The surface this antibody covers is a patch of helices, strands and loops, where hydrophobic side chains lie beside a stretch rich in arginine and lysine. It belongs to an ASCH domain-containing protein from Streptomyces.

Target sequence: MTMTSIEPVFEIDGQRYEAGDRVRFPRAATRKDRARIYEITEAGPDGITAEVDGCRYQLSRGDIAAIGIVHADQK

Starting antibody Fv: VH: QVQLVQSGAEVKKPGASVKVSCKAFGYTFTDYYIHWVRQAPGQGLEWVGWIYPGNGDTNYAQKFQGRVTMTRDTSISTAYMELSRLRSDDTAVYYCARGRKWLGSLDIWGQGTMVTVSS VL: DIQMTQSPSSVSASVGDRVTIACRASESVLKLINWYQQRPGKAPQLLIYAASILHSGVPSRFSGSGSGTDFTLTINSLQPEDFATYYCQQYHDDTWTFGGGTKLEIK

Predicted complex (target, then binder):
Amino acid sequence: MTMTSIEPVFEIDGQRYEAGDRVRFPRAATRKDRARIYEITEAGPDGITAEVDGCRYQLSRGDIAAIGIVHADQK
Amino acid sequence: QVQLVQSGAEVKKPGASVKVSCKAFGYTFTDYYIHWVRQAPGQGLEWVGWIYPGNGDTNYAQKFQGRVTMTRDTSISTAYMELSRLRSDDTAVYYCARGRKWLGSLDIWGQGTMVTVSS
Amino acid sequence: DIQMTQSPSSVSASVGDRVTIACRASESVLKLINWYQQRPGKAPQLLIYAASILHSGVPSRFSGSGSGTDFTLTINSLQPEDFATYYCQQYHDDTWTFGGGTKLEIK
């Protein structure tokens, strides 16, 4: 493992996401999951950990590319 | 190795109920949806609904609302679909399928259970 | 409910042909559609998800495209094992719906 610091930021489509951000996944499998607002608890170049109601979900860059991600606070 | 195994064929009379089981192997049962999809002889696929075994949440197609109940037993990694007040047009193969939580795709399917409703 | 209309309902083709199957949604489903293959007597199998992403192990001769209401599945250089029925399916709504299917038969 190289001693490269892992930046605590996930970037996609020119947008940055980091721990503490509130997000939605507009192309998630169910309407309920598309409407839910998640909090990012961990972020890095290869993905994020998102949390809602005490449940944690690890999402890879590929997962996020398929389901989308947007900042919920921009409403 | 990952698979869904369904209970055997059923023959029922109109007005009865049927309960089909779907046992999951080789993956964490509570991390994926279980969908039920039926196919009448010579016909296309029809979505019945889903259950999320992690919390027991369900969602049913409107056509089946009030007649279908989906349950699970997480201790034996098994999902169930019960369809009541059966009619002849409920005759179909009933599939269970694993749905990925995020990606909306049914990536593993059971072998199907034929339910025949005849007088 | 969002209705999914597939066309054609059947198509005859030869090995090596290129085949295109269409799926139209009654209202926009964005890119929230999947494609399945069902061989006779078998359960369906996932081919494509999110309109255009190939499922693991699916040959590259399959491709999907489209957004909104109009979607296509294309099979380049048809193989004997591709003779099956193909279904699109939307997951935009709370109620999921399948297209009526397209049966691909040997000419």

Numbering runs sequentially along each chain. All structures and binding effects here are computed, and none has been tested by experiment. Each variant is built on the running best and compared with it, and its replacements carry forward only if it takes over that role.

Q: What comes of heavy-chain W102L + light-chain H92Y? In CDR-H3, W102 lies against target F25, A28, D33, Y38, Y57, L59 and I67. In CDR-L3, the H92 backbone hydrogen-bonds to target R34.

A: Predicted affinity rises, making this the running best. The leucine keeps all that packing except Y57, while the tyrosine adds packing against target R31 and R34 and a backbone hydrogen bond to R31. Heavy-chain L103 also reaches target D63 and I67, and light-chain E27 pairs with target R31. Either replacement could be responsible.

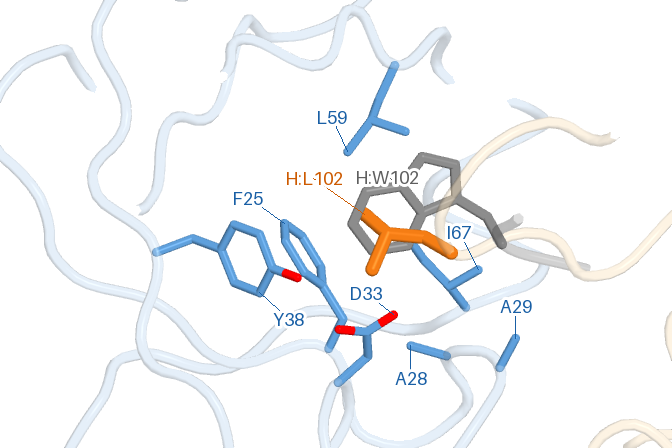
Heavy-chain W102L, old side chain gray and new orange, is shown with target F25, Y38, L59 and I67 in blue. These views use one predicted model apiece and draw its polar contacts as dashes; the description keeps to bonds found in a majority of the models.

Q: How does heavy-chain K101L + L103W fare? Within CDR-H3, K101 forms a salt bridge with target D33 and touches Y57, while L103 meets target D63 and I67.

A: It is predicted to bind far worse, and no reliable bound arrangement emerges. The lost charge pair or the added bulk could be to blame.

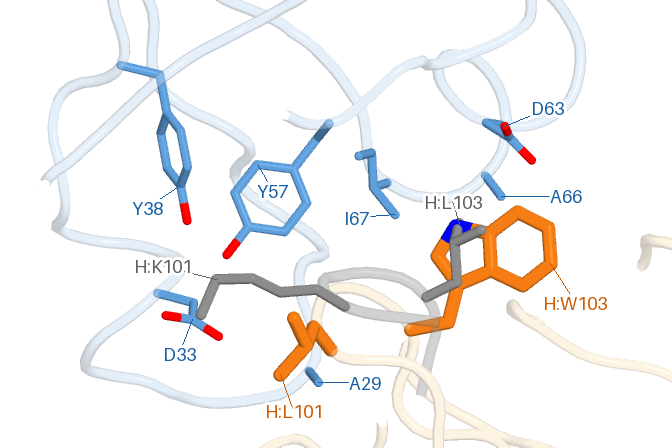
Heavy-chain K101L + L103W appears beside target D33, Y57, D63 and I67.

Q: What about light-chain L32Y, at a CDR-L1 leucine resting against target R27 and R34?

A: Predicted affinity falls sharply. The antibody cannot be placed with confidence, so crowding by the larger ring is only a possibility.

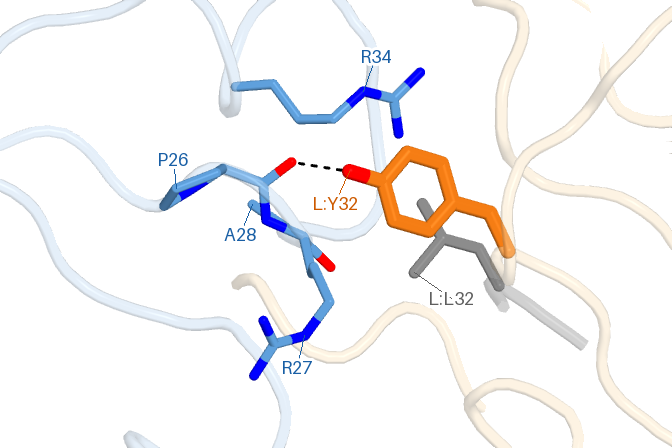
Light-chain L32Y is shown near target R27 and R34.

Q: What follows from light-chain Y49R + Y92L? Framework Y49 grazes target A66, and Y92 lies against target R31 and R34.

A: The pair is expected to hurt. The arginine gains a salt bridge with target D63, but the leucine loses the tyrosine's packing and its backbone bond to target R31. The bridge from light-chain E27 also disappears, and these losses may outweigh the gain.

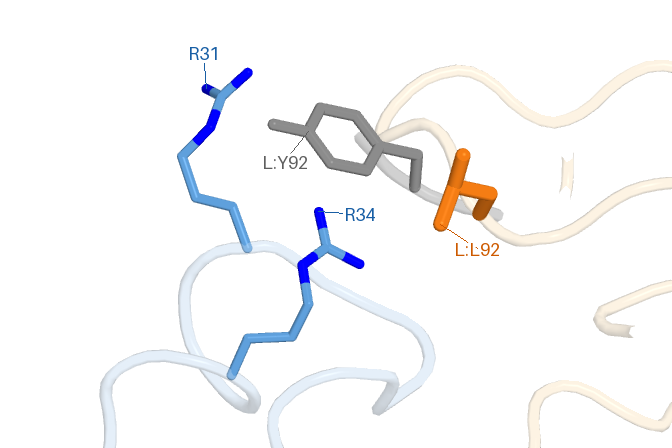
Light-chain Y92L is drawn with target R31 and R34.

Q: How does heavy-chain G104M affect binding? This CDR-H3 glycine only brushes target A29.

A: Predicted affinity falls. Methionine packs against A29, but light-chain Y91 and Y92 lose backbone bonds to target T30 and R31. Making room for a side chain may disturb that neighboring fit.

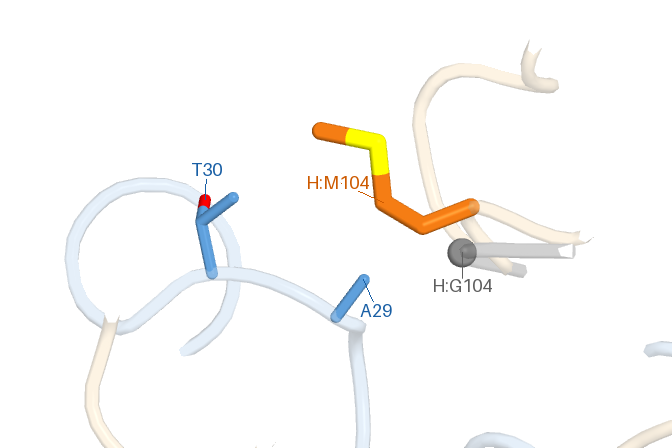
Heavy-chain G104M appears next to target A29 and T30.

Q: And light-chain I53M, where the CDR-L2 isoleucine contacts target A66?

A: Predicted affinity is about unchanged, and isoleucine stays. Methionine just reaches target G62, suggesting that the original contact contributes little.

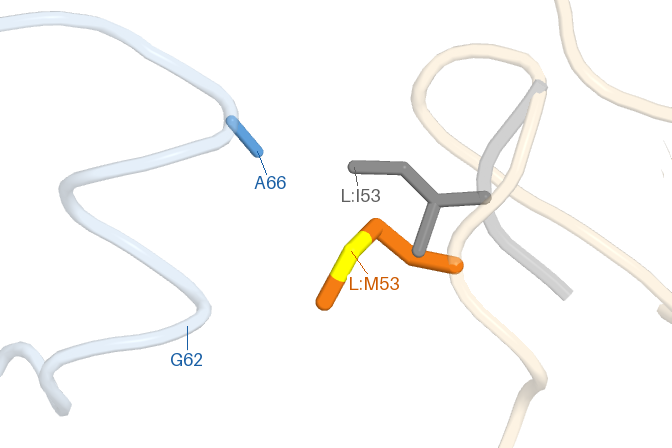
Light-chain I53M is shown with target G62 and A66.

Q: What does light-chain D94L do? This CDR-L3 aspartate hydrogen-bonds to target T30 and the R31 backbone, and touches K32.

A: It is expected to hurt badly, and the modeled complex is uncertain. A leucine side chain cannot accept hydrogen bonds, which probably makes it a poor partner for this polar stretch.

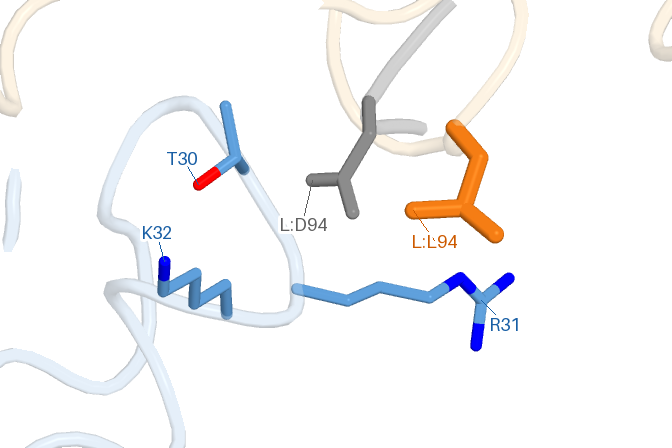
Light-chain D94L is drawn beside target T30, R31 and K32.

Q: What happens with heavy-chain L102V + light-chain E27D? L102 nestles among target F25, A28, D33, Y38, L59 and I67, and E27 in CDR-L1 forms a salt bridge with target R31.

A: This variant is predicted to bind much worse. Valine keeps packing only with F25 and I67, and aspartate finds no stable partner. Both shorter side chains seem to lack reach, though their effects cannot be separated here.

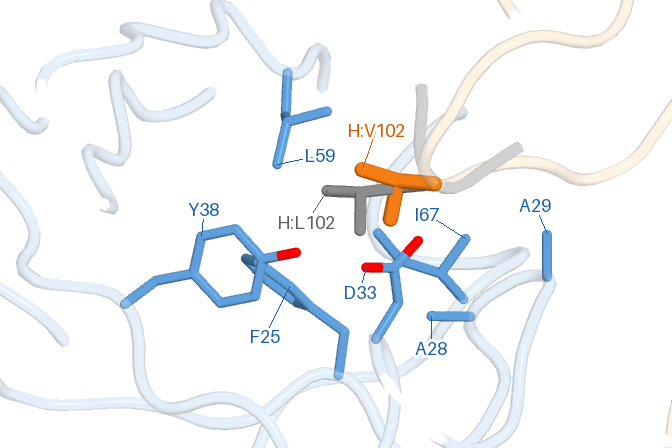
Heavy-chain L102V appears among target F25, Y38, L59 and I67.

Q: What of heavy-chain L102D + light-chain D93W? The leucine occupies that same pocket, and D93 in CDR-L3 pairs with target R31.

A: Predicted affinity falls steeply, with no trustworthy structure to inspect. Burying a charge among hydrophobic residues is likely costly, and removing an acid beside the target's arginines may be too.

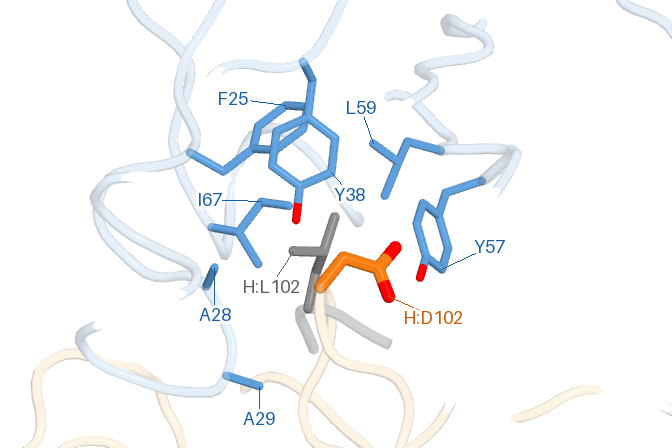
Heavy-chain L102D is shown with target F25, Y38, Y57, L59 and I67.

Q: How does heavy-chain L102F + light-chain D93S compare, again replacing the pocket leucine and the aspartate paired with target R31?

A: It is predicted to bind worse. Phenylalanine gains target Y57 but loses D33, while serine gives up the salt bridge and only skims target R34. The pocket remains occupied, so the missing charge may matter, but neither replacement is isolated.

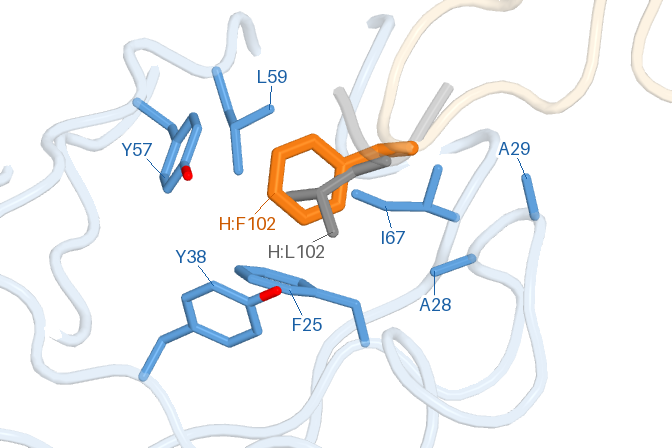
Heavy-chain L102F is drawn among target F25, Y38, Y57, L59 and I67.

Q: What is the effect of light-chain E27A, at the glutamate that bridges to target R31?

A: Predicted affinity holds about level, and the running best keeps its glutamate. Alanine makes no lasting contact, but heavy-chain Y33 gains target T30 and D33, and heavy-chain D57 pairs with target K32. The lost bridge appears dispensable, or is offset by these gains.

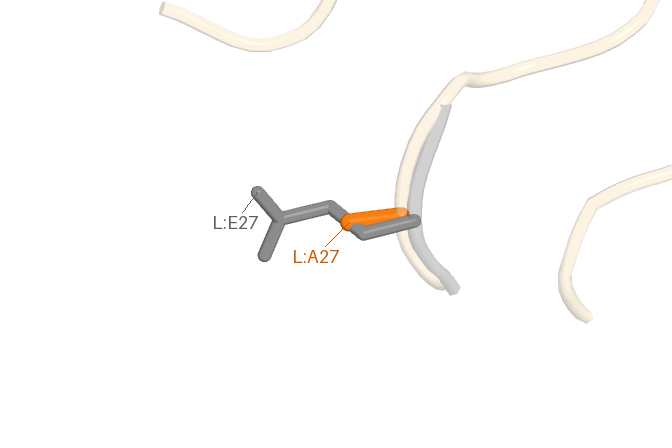
Light-chain E27A is shown with the old binder overlaid on the new pose and no target residue close enough to draw.

Q: What about heavy-chain N55D, at a CDR-H2 asparagine with no consistent target contact?

A: It is expected to help, and joins the running best. The aspartate forms a salt bridge with target K32. The antibody shifts, with heavy-chain Y33 hydrogen-bonding to target T30 and D33 as some light-chain bonds to T30 and R31 disappear. Since the two side chains are similar in size, charge probably drives the gain.

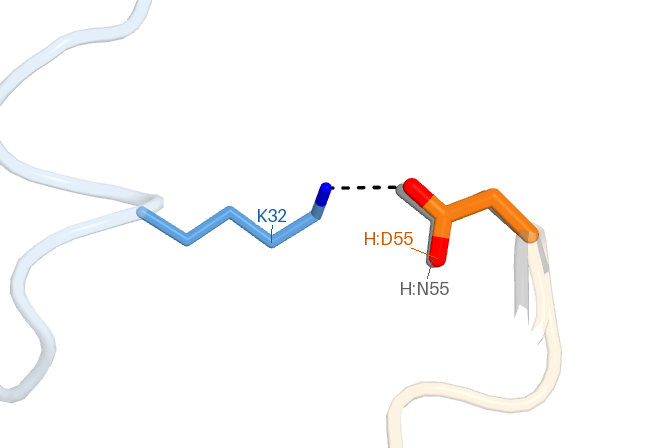
Heavy-chain N55D appears beside target K32, with the old binder overlaid on the new pose.

Q: How does light-chain L32F fare, now that the leucine only grazes target R27 and A66?

A: Predicted affinity falls a long way. The ring rests against R27, while light-chain L30 loses its contact there. That exchange hardly explains so large a drop, but together with L32Y it suggests that aromatic rings fit poorly here.

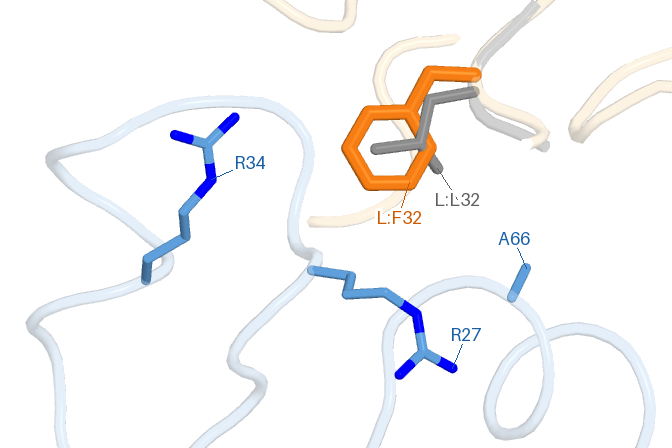
Light-chain L32F is drawn with target R27, R34 and A66.

Q: What results from heavy-chain L103R, where the leucine lies against target D63?

A: The variant is predicted to bind far worse. Arginine forms a salt bridge with D63, but target D33 loses both its bridge to heavy-chain K101 and its hydrogen bond to the heavy-chain L102 backbone. The new pairing may pull CDR-H3 out of position.

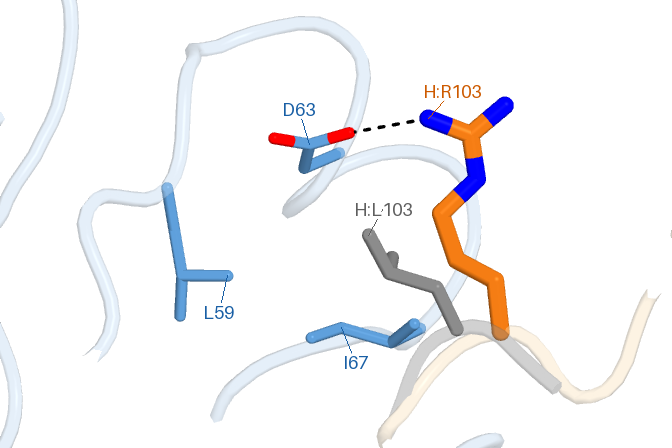
Heavy-chain L103R is shown near target L59, D63 and I67.

Q: And heavy-chain W50L + K101W? W50 in CDR-H2 touches target T30 and K32, while K101 pairs with target D33 and lies along Y38 and Y57.

A: These are expected to hurt greatly. Leucine makes no stable contact, and the new tryptophan meets target C55 and Y57 but cannot form the salt bridge. Heavy-chain L102 also loses its packing with target Y38. Losses at either site could explain the result.

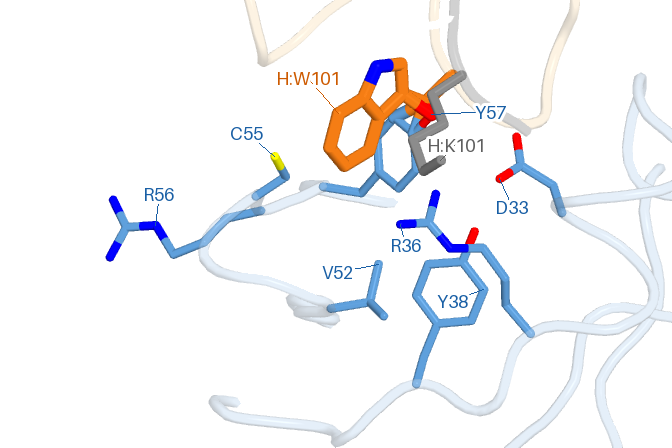
Heavy-chain K101W appears with target D33, Y38, C55 and Y57.

Q: What does heavy-chain D31Y + light-chain Y91L do? D31 in CDR-H1 touches target C55, and Y91 in CDR-L3 touches target A29.

A: Predicted affinity rises, and both enter the running best. The new tyrosine keeps the C55 contact and adds a hydrogen bond from its backbone to target Y57. The leucine still meets A29, now joined by light-chain W96, perhaps because a smaller neighbor leaves room. The credit cannot be assigned to either alone.

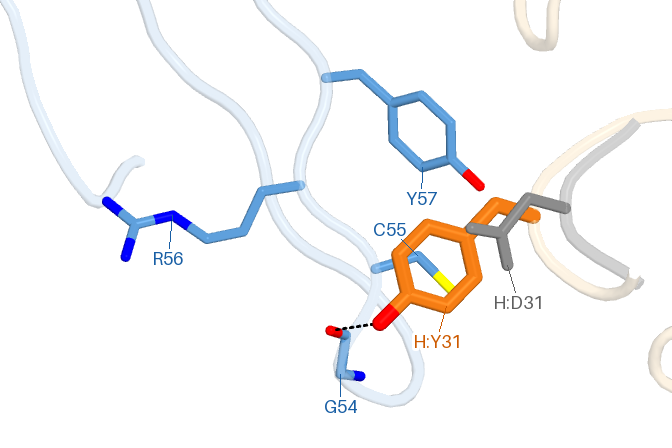
Heavy-chain D31Y is drawn beside target G54, C55, R56 and Y57.

The overall best combines heavy-chain D31Y + N55D + W102L with light-chain Y91L + H92Y, and is predicted to bind far better than the start, with a confidently modeled interface.

Final sequence: VH: QVQLVQSGAEVKKPGASVKVSCKAFGYTFTYYYIHWVRQAPGQGLEWVGWIYPGDGDTNYAQKFQGRVTMTRDTSISTAYMELSRLRSDDTAVYYCARGRKLLGSLDIWGQGTMVTVSS VL: DIQMTQSPSSVSASVGDRVTIACRASESVLKLINWYQQRPGKAPQLLIYAASILHSGVPSRFSGSGSGTDFTLTINSLQPEDFATYYCQQLYDDTWTFGGGTKLEIK

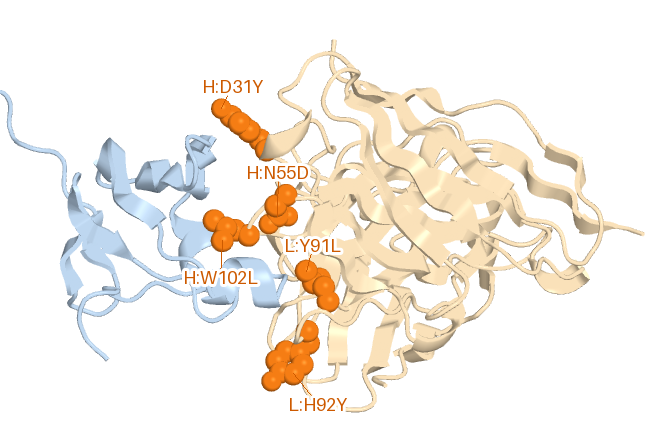
The whole final complex shows the target in pale blue, the binder in pale orange and the replaced side chains as orange spheres.

For this target, the predictions favor a hydrophobic anchor surrounded by well-placed charges. Heavy-chain L102 fills the pocket of target F25, Y38, L59 and I67, flanked by K101, which pairs with target D33, and by the nonpolar L103. The evidence for positions 101 and 102 comes only from paired replacements.

Along target T30 to R34, they favor acids: heavy-chain D55 and D57 for K32, light-chain D93 for R34, and light-chain D94 for the R31 backbone. Aromatic heavy-chain Y31, Y33 and W50 add packing, while hydrophobic light-chain L91 and W96 cover target A29.

They disfavor aromatic rings at light-chain 32, leucine at light-chain 94, methionine in place of heavy-chain G104, and probably a short or acidic side chain at heavy-chain 102. A salt bridge to target D63 is not expected to help when it comes at the cost of existing bonds to the target's T30 to R34 stretch.